# Side-chain recognition between a minibinder and an actinomycete regulator

Target, a putative transcriptional regulator from Actinomycetes: MVSAVIGLGELEAAVMEVLWGADSALRVRDVMDRLTPPRPLAYTTVMTVLDNLHSKHMVTRERNGRAYRYRASRSREEQAVELLREVLRSSGNAEQVMLHFASSASDEESKILRRAARRTSKHK

Starting minibinder, 90 residues: PVLLRYTKEGKLHVEYDGSSKVFDIPRTPTAALKIAKAADQFLSARGIKLADDSAEAIMFLGEELLKEPGEKTFEVELNGRPETLVLTVQ

A model of the two together, with the target as the first chain:
């Protein structure tokens, strides 16, 4: 759901999920073939989606013959972290947001926060 | 041959087999993609299937020509048969 939080359209989100699931950069055909459920899309529609994602810096591309191969700019996890950082920056009060999150954290979130805090304090 | 001529004014002139059409494609970073999409649309409207990798080649070579204006002639596949395409970017 990282894609939905970023504000991507439905097809853009589906393409990002394909790219995040791939082991390598993908051609437009590879992306089309991996979309689930299968969609009756024009090839040029998927080309358009990938170009939009490239302009949004969500994907990078490299030359492969007379075509491009596409890859997500960041992992799914890295993209989620970037989103969190952007929310904190735009909040106008990152400290209060962080404090409020920690004070209202679920049991699972608290467990993760404690683990993260131990790692940073032991990491000099 | 399929003739694609893209002007400085942002007009794409498409011509094939006695038919022609002009598309309004502003000169933006996405113009080459829109040129490929317009070519595909023009041919599809006339019952002609432009092969997927041919559409991709139009976009790729269009991007090169937007950086360095000129003309490229290359082979595309229409309805499974080879055809010459001439892409001119002013």
């Amino acid at each position: 759901m990282v894609s939905a939080v970023i504000g991507l359209g439905e097809l853009e989100a589906a393409v990002m999920e394909v790219l995040w699931g791939a082991d390598s950069a993908l051609r437009v055909r590879d992306v089309m073939d991996r979309l689930t459920p299968p969609r009756p899309l024009a090839y040029t529609t998927v080309m358009t989606v990938l170009d939009n994602l490239h302009s949004k810096h969500m994907v990078t591309r490299e030359r492969n013959g007379r075509a491009y191969r596409y890859r997500a700019s960041r992992s799914r996890e890295e993209q989620a972290v970037e989103l969190l950082r952007e929310v904190l920056r735009s909040s106008g009060n990152a400290e209060q947001v962080m404090l409020h999150f920690a004070s209202s954290a679920s049991d699972e979130e608290s467990k993760i926060l404690r683990r993260a805090a131990r790692r940073t304090s032991k990491h000099k | 041959p399929v003739l694609l001529r893209y002007t400085k004014e942002g007009k794409l002139h498409v011509e094939y087999d006695g038919s022609s059409k002009v598309f309004d494609i502003p000169r933006t970073p996405t113009a080459a993609l829109k040129i490929a999409k317009a070519a595909d649309q023009f041919l599809s409207a006339r019952g002609i299937k432009l092969a997927d990798d041919s559409a991709e080649a139009i976009m790729f070579l269009g991007e090169e020509l937007l950086k360095e204006p000129g003309e490229k002639t290359f082979e595309v596949e229409l309805n499974g048969r080879p055809e010459t395409l001439v892409l001119t970017v002013q």

The target site combined a helical surface (Arg29, Tyr43, Thr44, Met47, Thr48 and Asp51) with strands and a loop bearing Arg61, Arg63, Arg66, Ala67 and Tyr68. The binder's first helix lay against the helical surface, and its second spanned both regions.

All structures and effects here were computed, with predictions rather than experiments deciding each outcome. Each step modified the current lead, the best design so far, and replacements were carried forward only where stated.

## The contacts around target Tyr43, Thr44 and Met47

Step 1 changed binder lysine 37 to leucine and glutamate 56 to valine. Lys37, on the first helix, had touched target Thr44; Glu56, on the second, had touched target Val28, Tyr43 and Ala67, hydrogen-bonding to the tyrosine. The pair rendered the binder far less potent in predicted binding. No reliable pose emerged, and neither replacement could be blamed alone.

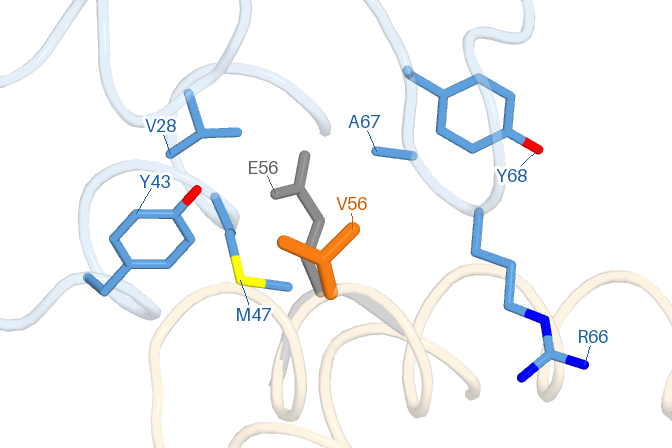
Glutamate 56 to valine, overlaid on the earlier pose near target Tyr43, with the old side chain gray, the new orange and target residues blue. In every panel, a dashed line is a polar contact in that particular model; some don't hold up in repeat predictions, and the text doesn't count them.

Step 2 changed the same glutamate 56 to asparagine. Predicted binding improved greatly, and this variant became the current lead. Asn56 kept the hydrogen bond to target Tyr43 and added one to the backbone of target Arg66, while binder Ala55 and Met59 gained contacts with target Tyr43 and Tyr68, respectively. The shorter, neutral amide probably seated the helix better, although binder Glu63 lost its polar contacts.

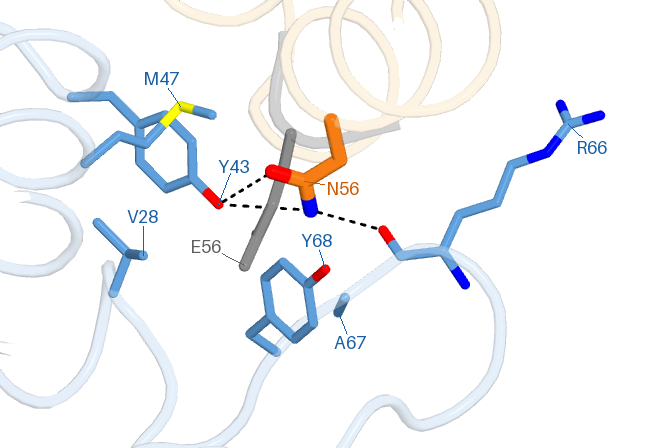
Glutamate 56 to asparagine, with target Tyr43, Arg66 and Ala67.

Step 3 changed second-helix methionine 59, which lay against target Met47 and Tyr68, to isoleucine. Afterward, the binder showed a large loss in predicted affinity. Ile59 reached only Met47, suggesting that a shorter, branched chain could not span both partners.

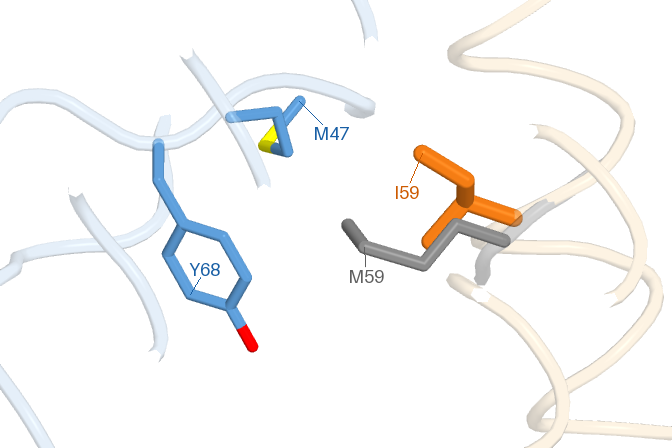
Methionine 59 to isoleucine, with target Met47 and Tyr68.

Step 4 changed first-helix aspartate 40, hydrogen-bonded to target Thr44, to tyrosine. The modelled complex bound far less tightly than the current lead. It had no dependable pose; the ring may have been too bulky for this polar contact.

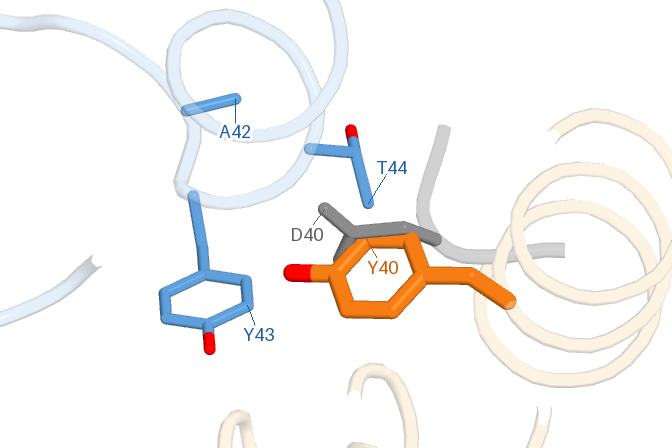
Aspartate 40 to tyrosine, with target Ala42, Tyr43 and Thr44.

## The hydrophobic face and the binder's aspartates

Step 5 changed second-helix phenylalanine 60, which rested on target Arg63, Arg66, Ala67 and Tyr68, to isoleucine. Binding was predicted to be weaker than the current lead's. Ile60 kept those partners, but binder Asn56 lost its bond to the target backbone, perhaps because the new shape shifted the helix.

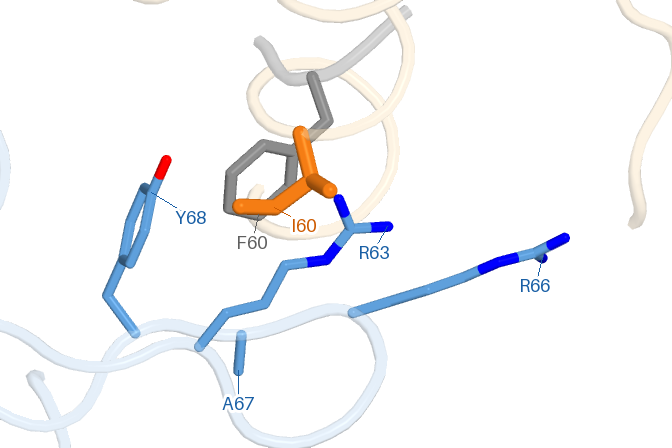
Phenylalanine 60 to isoleucine, with target Arg63, Arg66 and Tyr68.

Step 6 changed binder aspartate 40 to threonine and aspartate 52 to leucine. Asp40 had bonded to target Thr44, while Asp52, on the second helix, had formed a salt bridge with target Arg29 and touched Tyr43. Computed affinity trailed the current lead's by far. No credible pose was found. Removing both carboxylates plausibly cost polar anchoring, though their shares could not be separated.

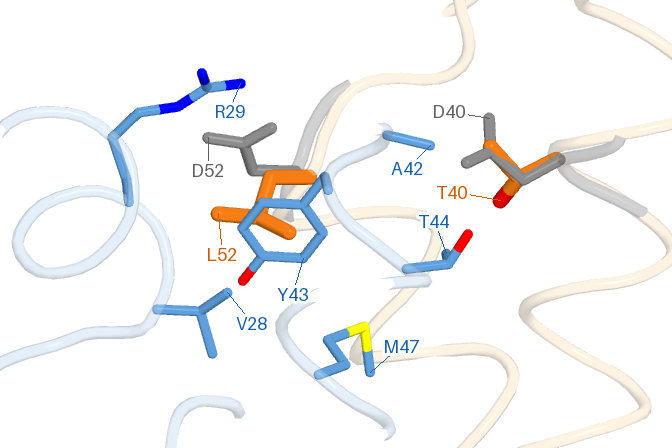
Aspartate 40 to threonine and aspartate 52 to leucine, overlaid on the earlier pose near target Arg29 and Thr44.

Step 7 changed binder phenylalanine 60, on the target's strands and loop, to histidine. This made the binder far less potent in predicted binding. His60 hydrogen-bonded to target Arg63 but left Arg66, Ala67 and Tyr68, so the polar bond apparently did not repay the lost packing.

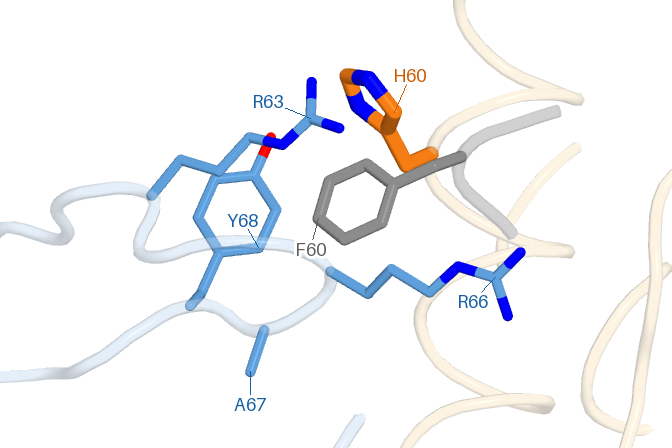
Phenylalanine 60 to histidine, with target Arg63, Arg66 and Tyr68.

Step 8 changed binder methionine 59 to tyrosine and leucine 61 to tryptophan. Met59 had spanned target Met47 and Tyr68, whereas Leu61 only grazed target Arg66. Predicted binding deteriorated. Tyr59 kept both partners and hydrogen-bonded to target Asp51 and Arg61, but binder Phe60 lost some packing and Asn56 its backbone bond. The added bulk may have displaced these neighbours.

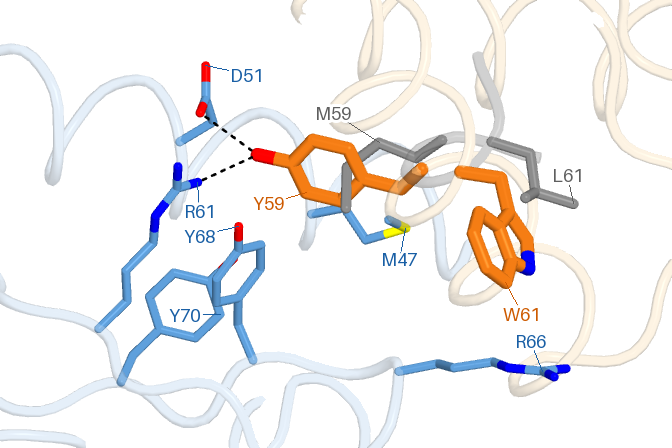
Methionine 59 to tyrosine and leucine 61 to tryptophan, with target Met47, Asp51, Arg61 and Arg66.

Step 9 changed binder aspartate 40, the partner of target Thr44, to glutamine, and leucine 61, at the edge of target Arg66, to tyrosine. The binder then showed a large loss in expected affinity. Tyr61 leaned on Arg66, and Gln40 touched Thr44 without a hydrogen bond. Losing that bond and the backbone bond of binder Asn56 probably outweighed the new packing.

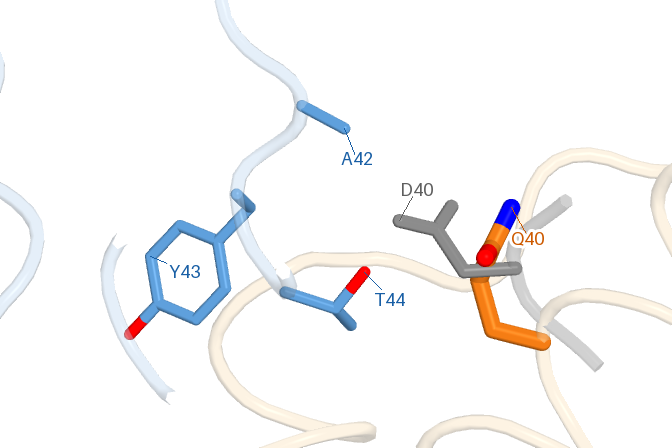
Aspartate 40 to glutamine, with target Tyr43 and Thr44.

Step 10 changed binder aspartate 52, paired with target Arg29, to tryptophan. The complex was predicted to bind far less tightly. Its geometry was uncertain, but a large neutral ring could not have supplied the salt bridge.

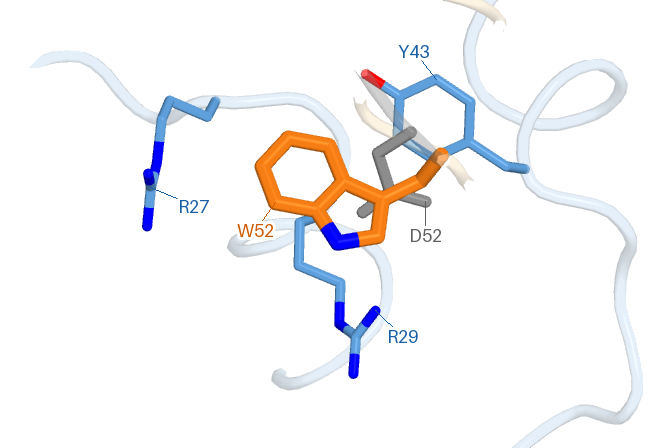
Aspartate 52 to tryptophan, with target Arg27, Arg29 and Tyr43.

## Along the binder's two helices

Step 11 changed first-helix leucine 33 to arginine and lysine 37 to leucine. Leu33 had touched target Met47, Thr48 and Asp51, and Lys37 target Thr44. Modelled binding was far weaker than the current lead's. With no trustworthy pose, contacts offered no explanation.

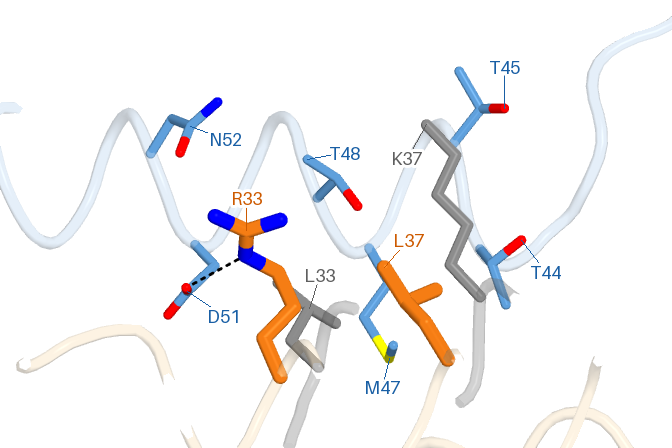
Leucine 33 to arginine and lysine 37 to leucine, with target Thr44, Thr48 and Asp51.

Step 12 changed binder asparagine 56 to phenylalanine and methionine 59 to lysine. Asn56 had bonded to target Tyr43 and Arg66, and Met59 had covered target Met47 and Tyr68. Predicted affinity fell far short of the current lead's. The binder could not be placed reliably, possibly because a ring now occupied a polar site and a charge a largely nonpolar one.

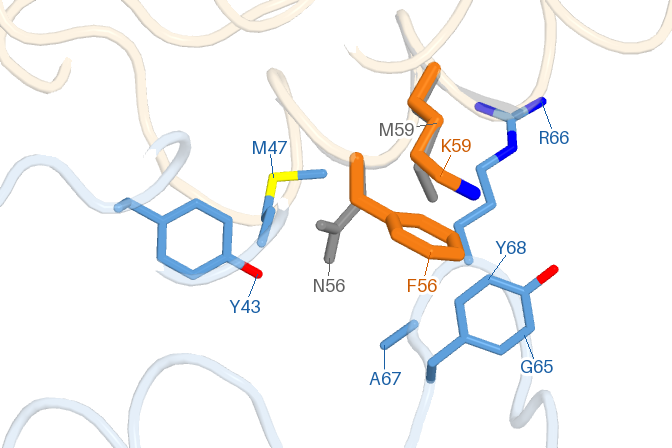
Asparagine 56 to phenylalanine and methionine 59 to lysine, overlaid on the earlier pose near target Tyr43, Met47 and Tyr68.

Step 13 changed binder leucine 61, which skimmed target Arg66, to phenylalanine. The replacement left the binder far less potent in computed binding. Phe61 remained peripheral. Binder Asn56 lost its backbone bond while Asp53 gained a salt bridge to target Arg66, an exchange that did not readily explain so large a drop.

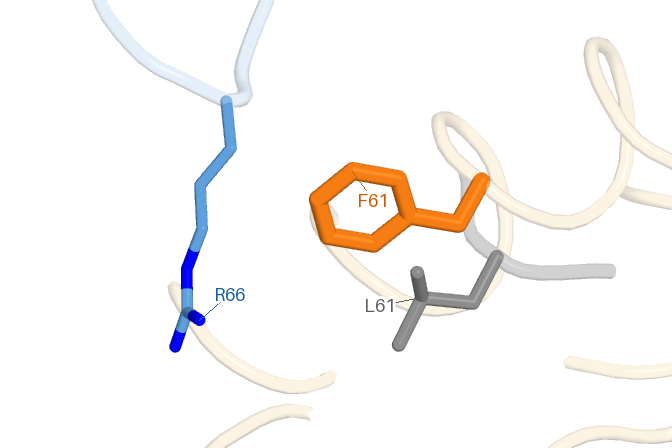
Leucine 61 to phenylalanine, with target Arg66.

Step 14 changed binder lysine 37, against target Thr44, to leucine, and aspartate 52, against target Arg29 and Tyr43, to glutamate. Predicted binding deteriorated sharply. Both positions kept their partners, but binder Asp40 lost its hydrogen bond and Ala55 left target Tyr43. Keeping the salt bridge was apparently not enough to preserve the surrounding fit.

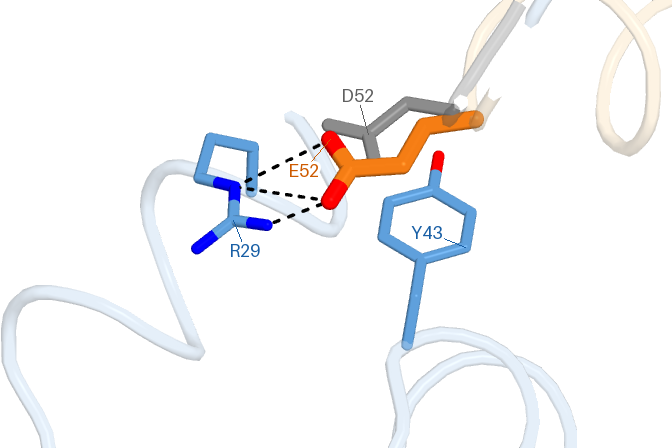
Aspartate 52 to glutamate, with target Arg29 and Tyr43.

## The surfaces at target Arg66 and Asp51

Step 15 changed second-helix alanine 57, which scarcely reached target Arg66, to tyrosine. The binder then showed a loss in predicted affinity. Tyr57 lay against Arg66 and no other contact changed, leaving the decline unexplained.

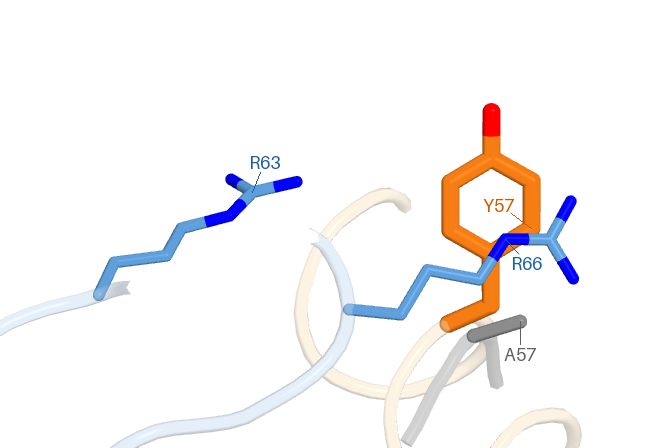
Alanine 57 to tyrosine, with target Arg63 and Arg66.

Step 16 changed the same alanine 57 to aspartate. The modelled complex bound more tightly, and this variant became the current lead. Both Asp57 and binder Asp53 formed salt bridges with target Arg66, suggesting that this arginine was better met by opposite charge than by bulk.

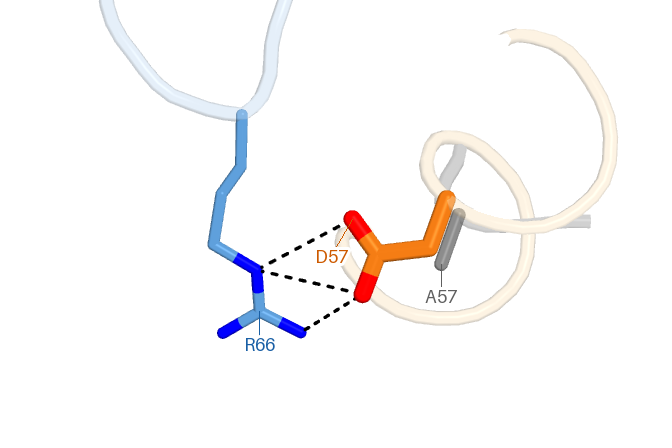
Alanine 57 to aspartate, with target Arg66.

Step 17 changed binder leucine 33 to serine and phenylalanine 60 to leucine. Leu33 had touched target Thr48 and Asp51, and Phe60 target Arg63, Arg66, Ala67 and Tyr68. Predicted binding was stronger than the current lead's, and both replacements were kept. Ser33 hydrogen-bonded to target Asp51, binder Lys34 bonded to target Asn52, and Leu60 retained all the ring's partners except Ala67. The first helix may have settled closer, though neither replacement was tested alone.

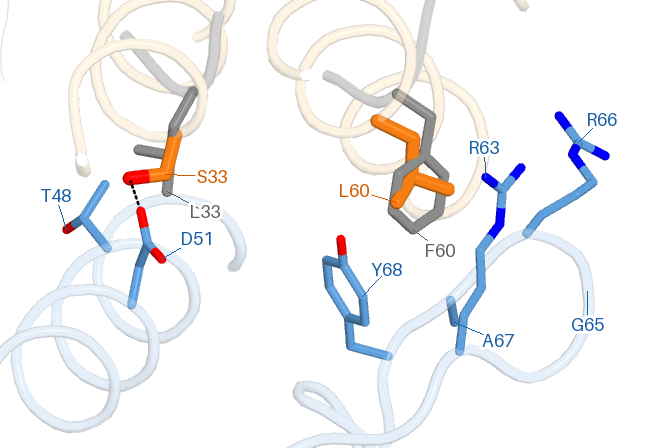
Leucine 33 to serine and phenylalanine 60 to leucine, with target Asp51, Arg63, Arg66 and Tyr68.

## The interface as a whole

The best design carried Ser33, Asn56, Asp57 and Leu60. Its interface was confidently modelled, and its predicted binding far exceeded that of the start.

Its sequence: PVLLRYTKEGKLHVEYDGSSKVFDIPRTPTAASKIAKAADQFLSARGIKLADDSANDIMLLGEELLKEPGEKTFEVELNGRPETLVLTVQ

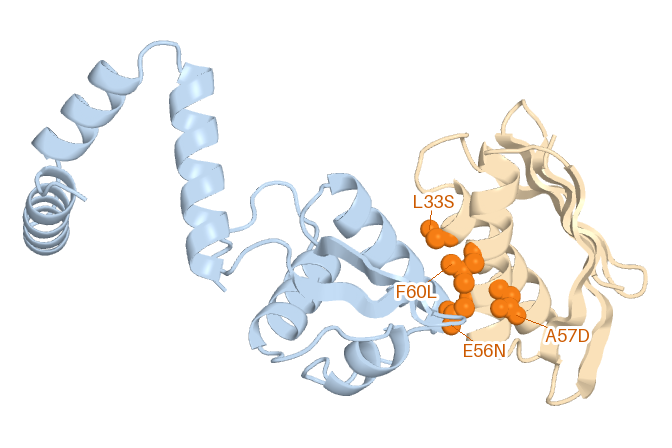
The whole final complex, with the target pale blue, the binder pale orange and side chains differing from the start as orange spheres.

The predictions favored short polar side chains at the binder's anchor points: Asp40 for target Thr44, Asp52 for target Arg29, Asn56 for target Tyr43 and the Arg66 backbone, and Asp53 and Asp57 for that arginine's charge. They also favored flexible Met59 across target Met47 and Tyr68, and a nonpolar residue at binder position 60, either phenylalanine or, together with Ser33 facing target Asp51, leucine.

The predictions disfavored aromatic rings at binder positions 40, 52, 57 and 61, isoleucine at 59 or 60, and histidine at 60. Leucine at 37 appeared only in poorly ranked pairs, so its own effect remained unknown. New contacts were generally not favored when they came at the expense of the hydrogen bonds made by binder Asp40 and Asn56.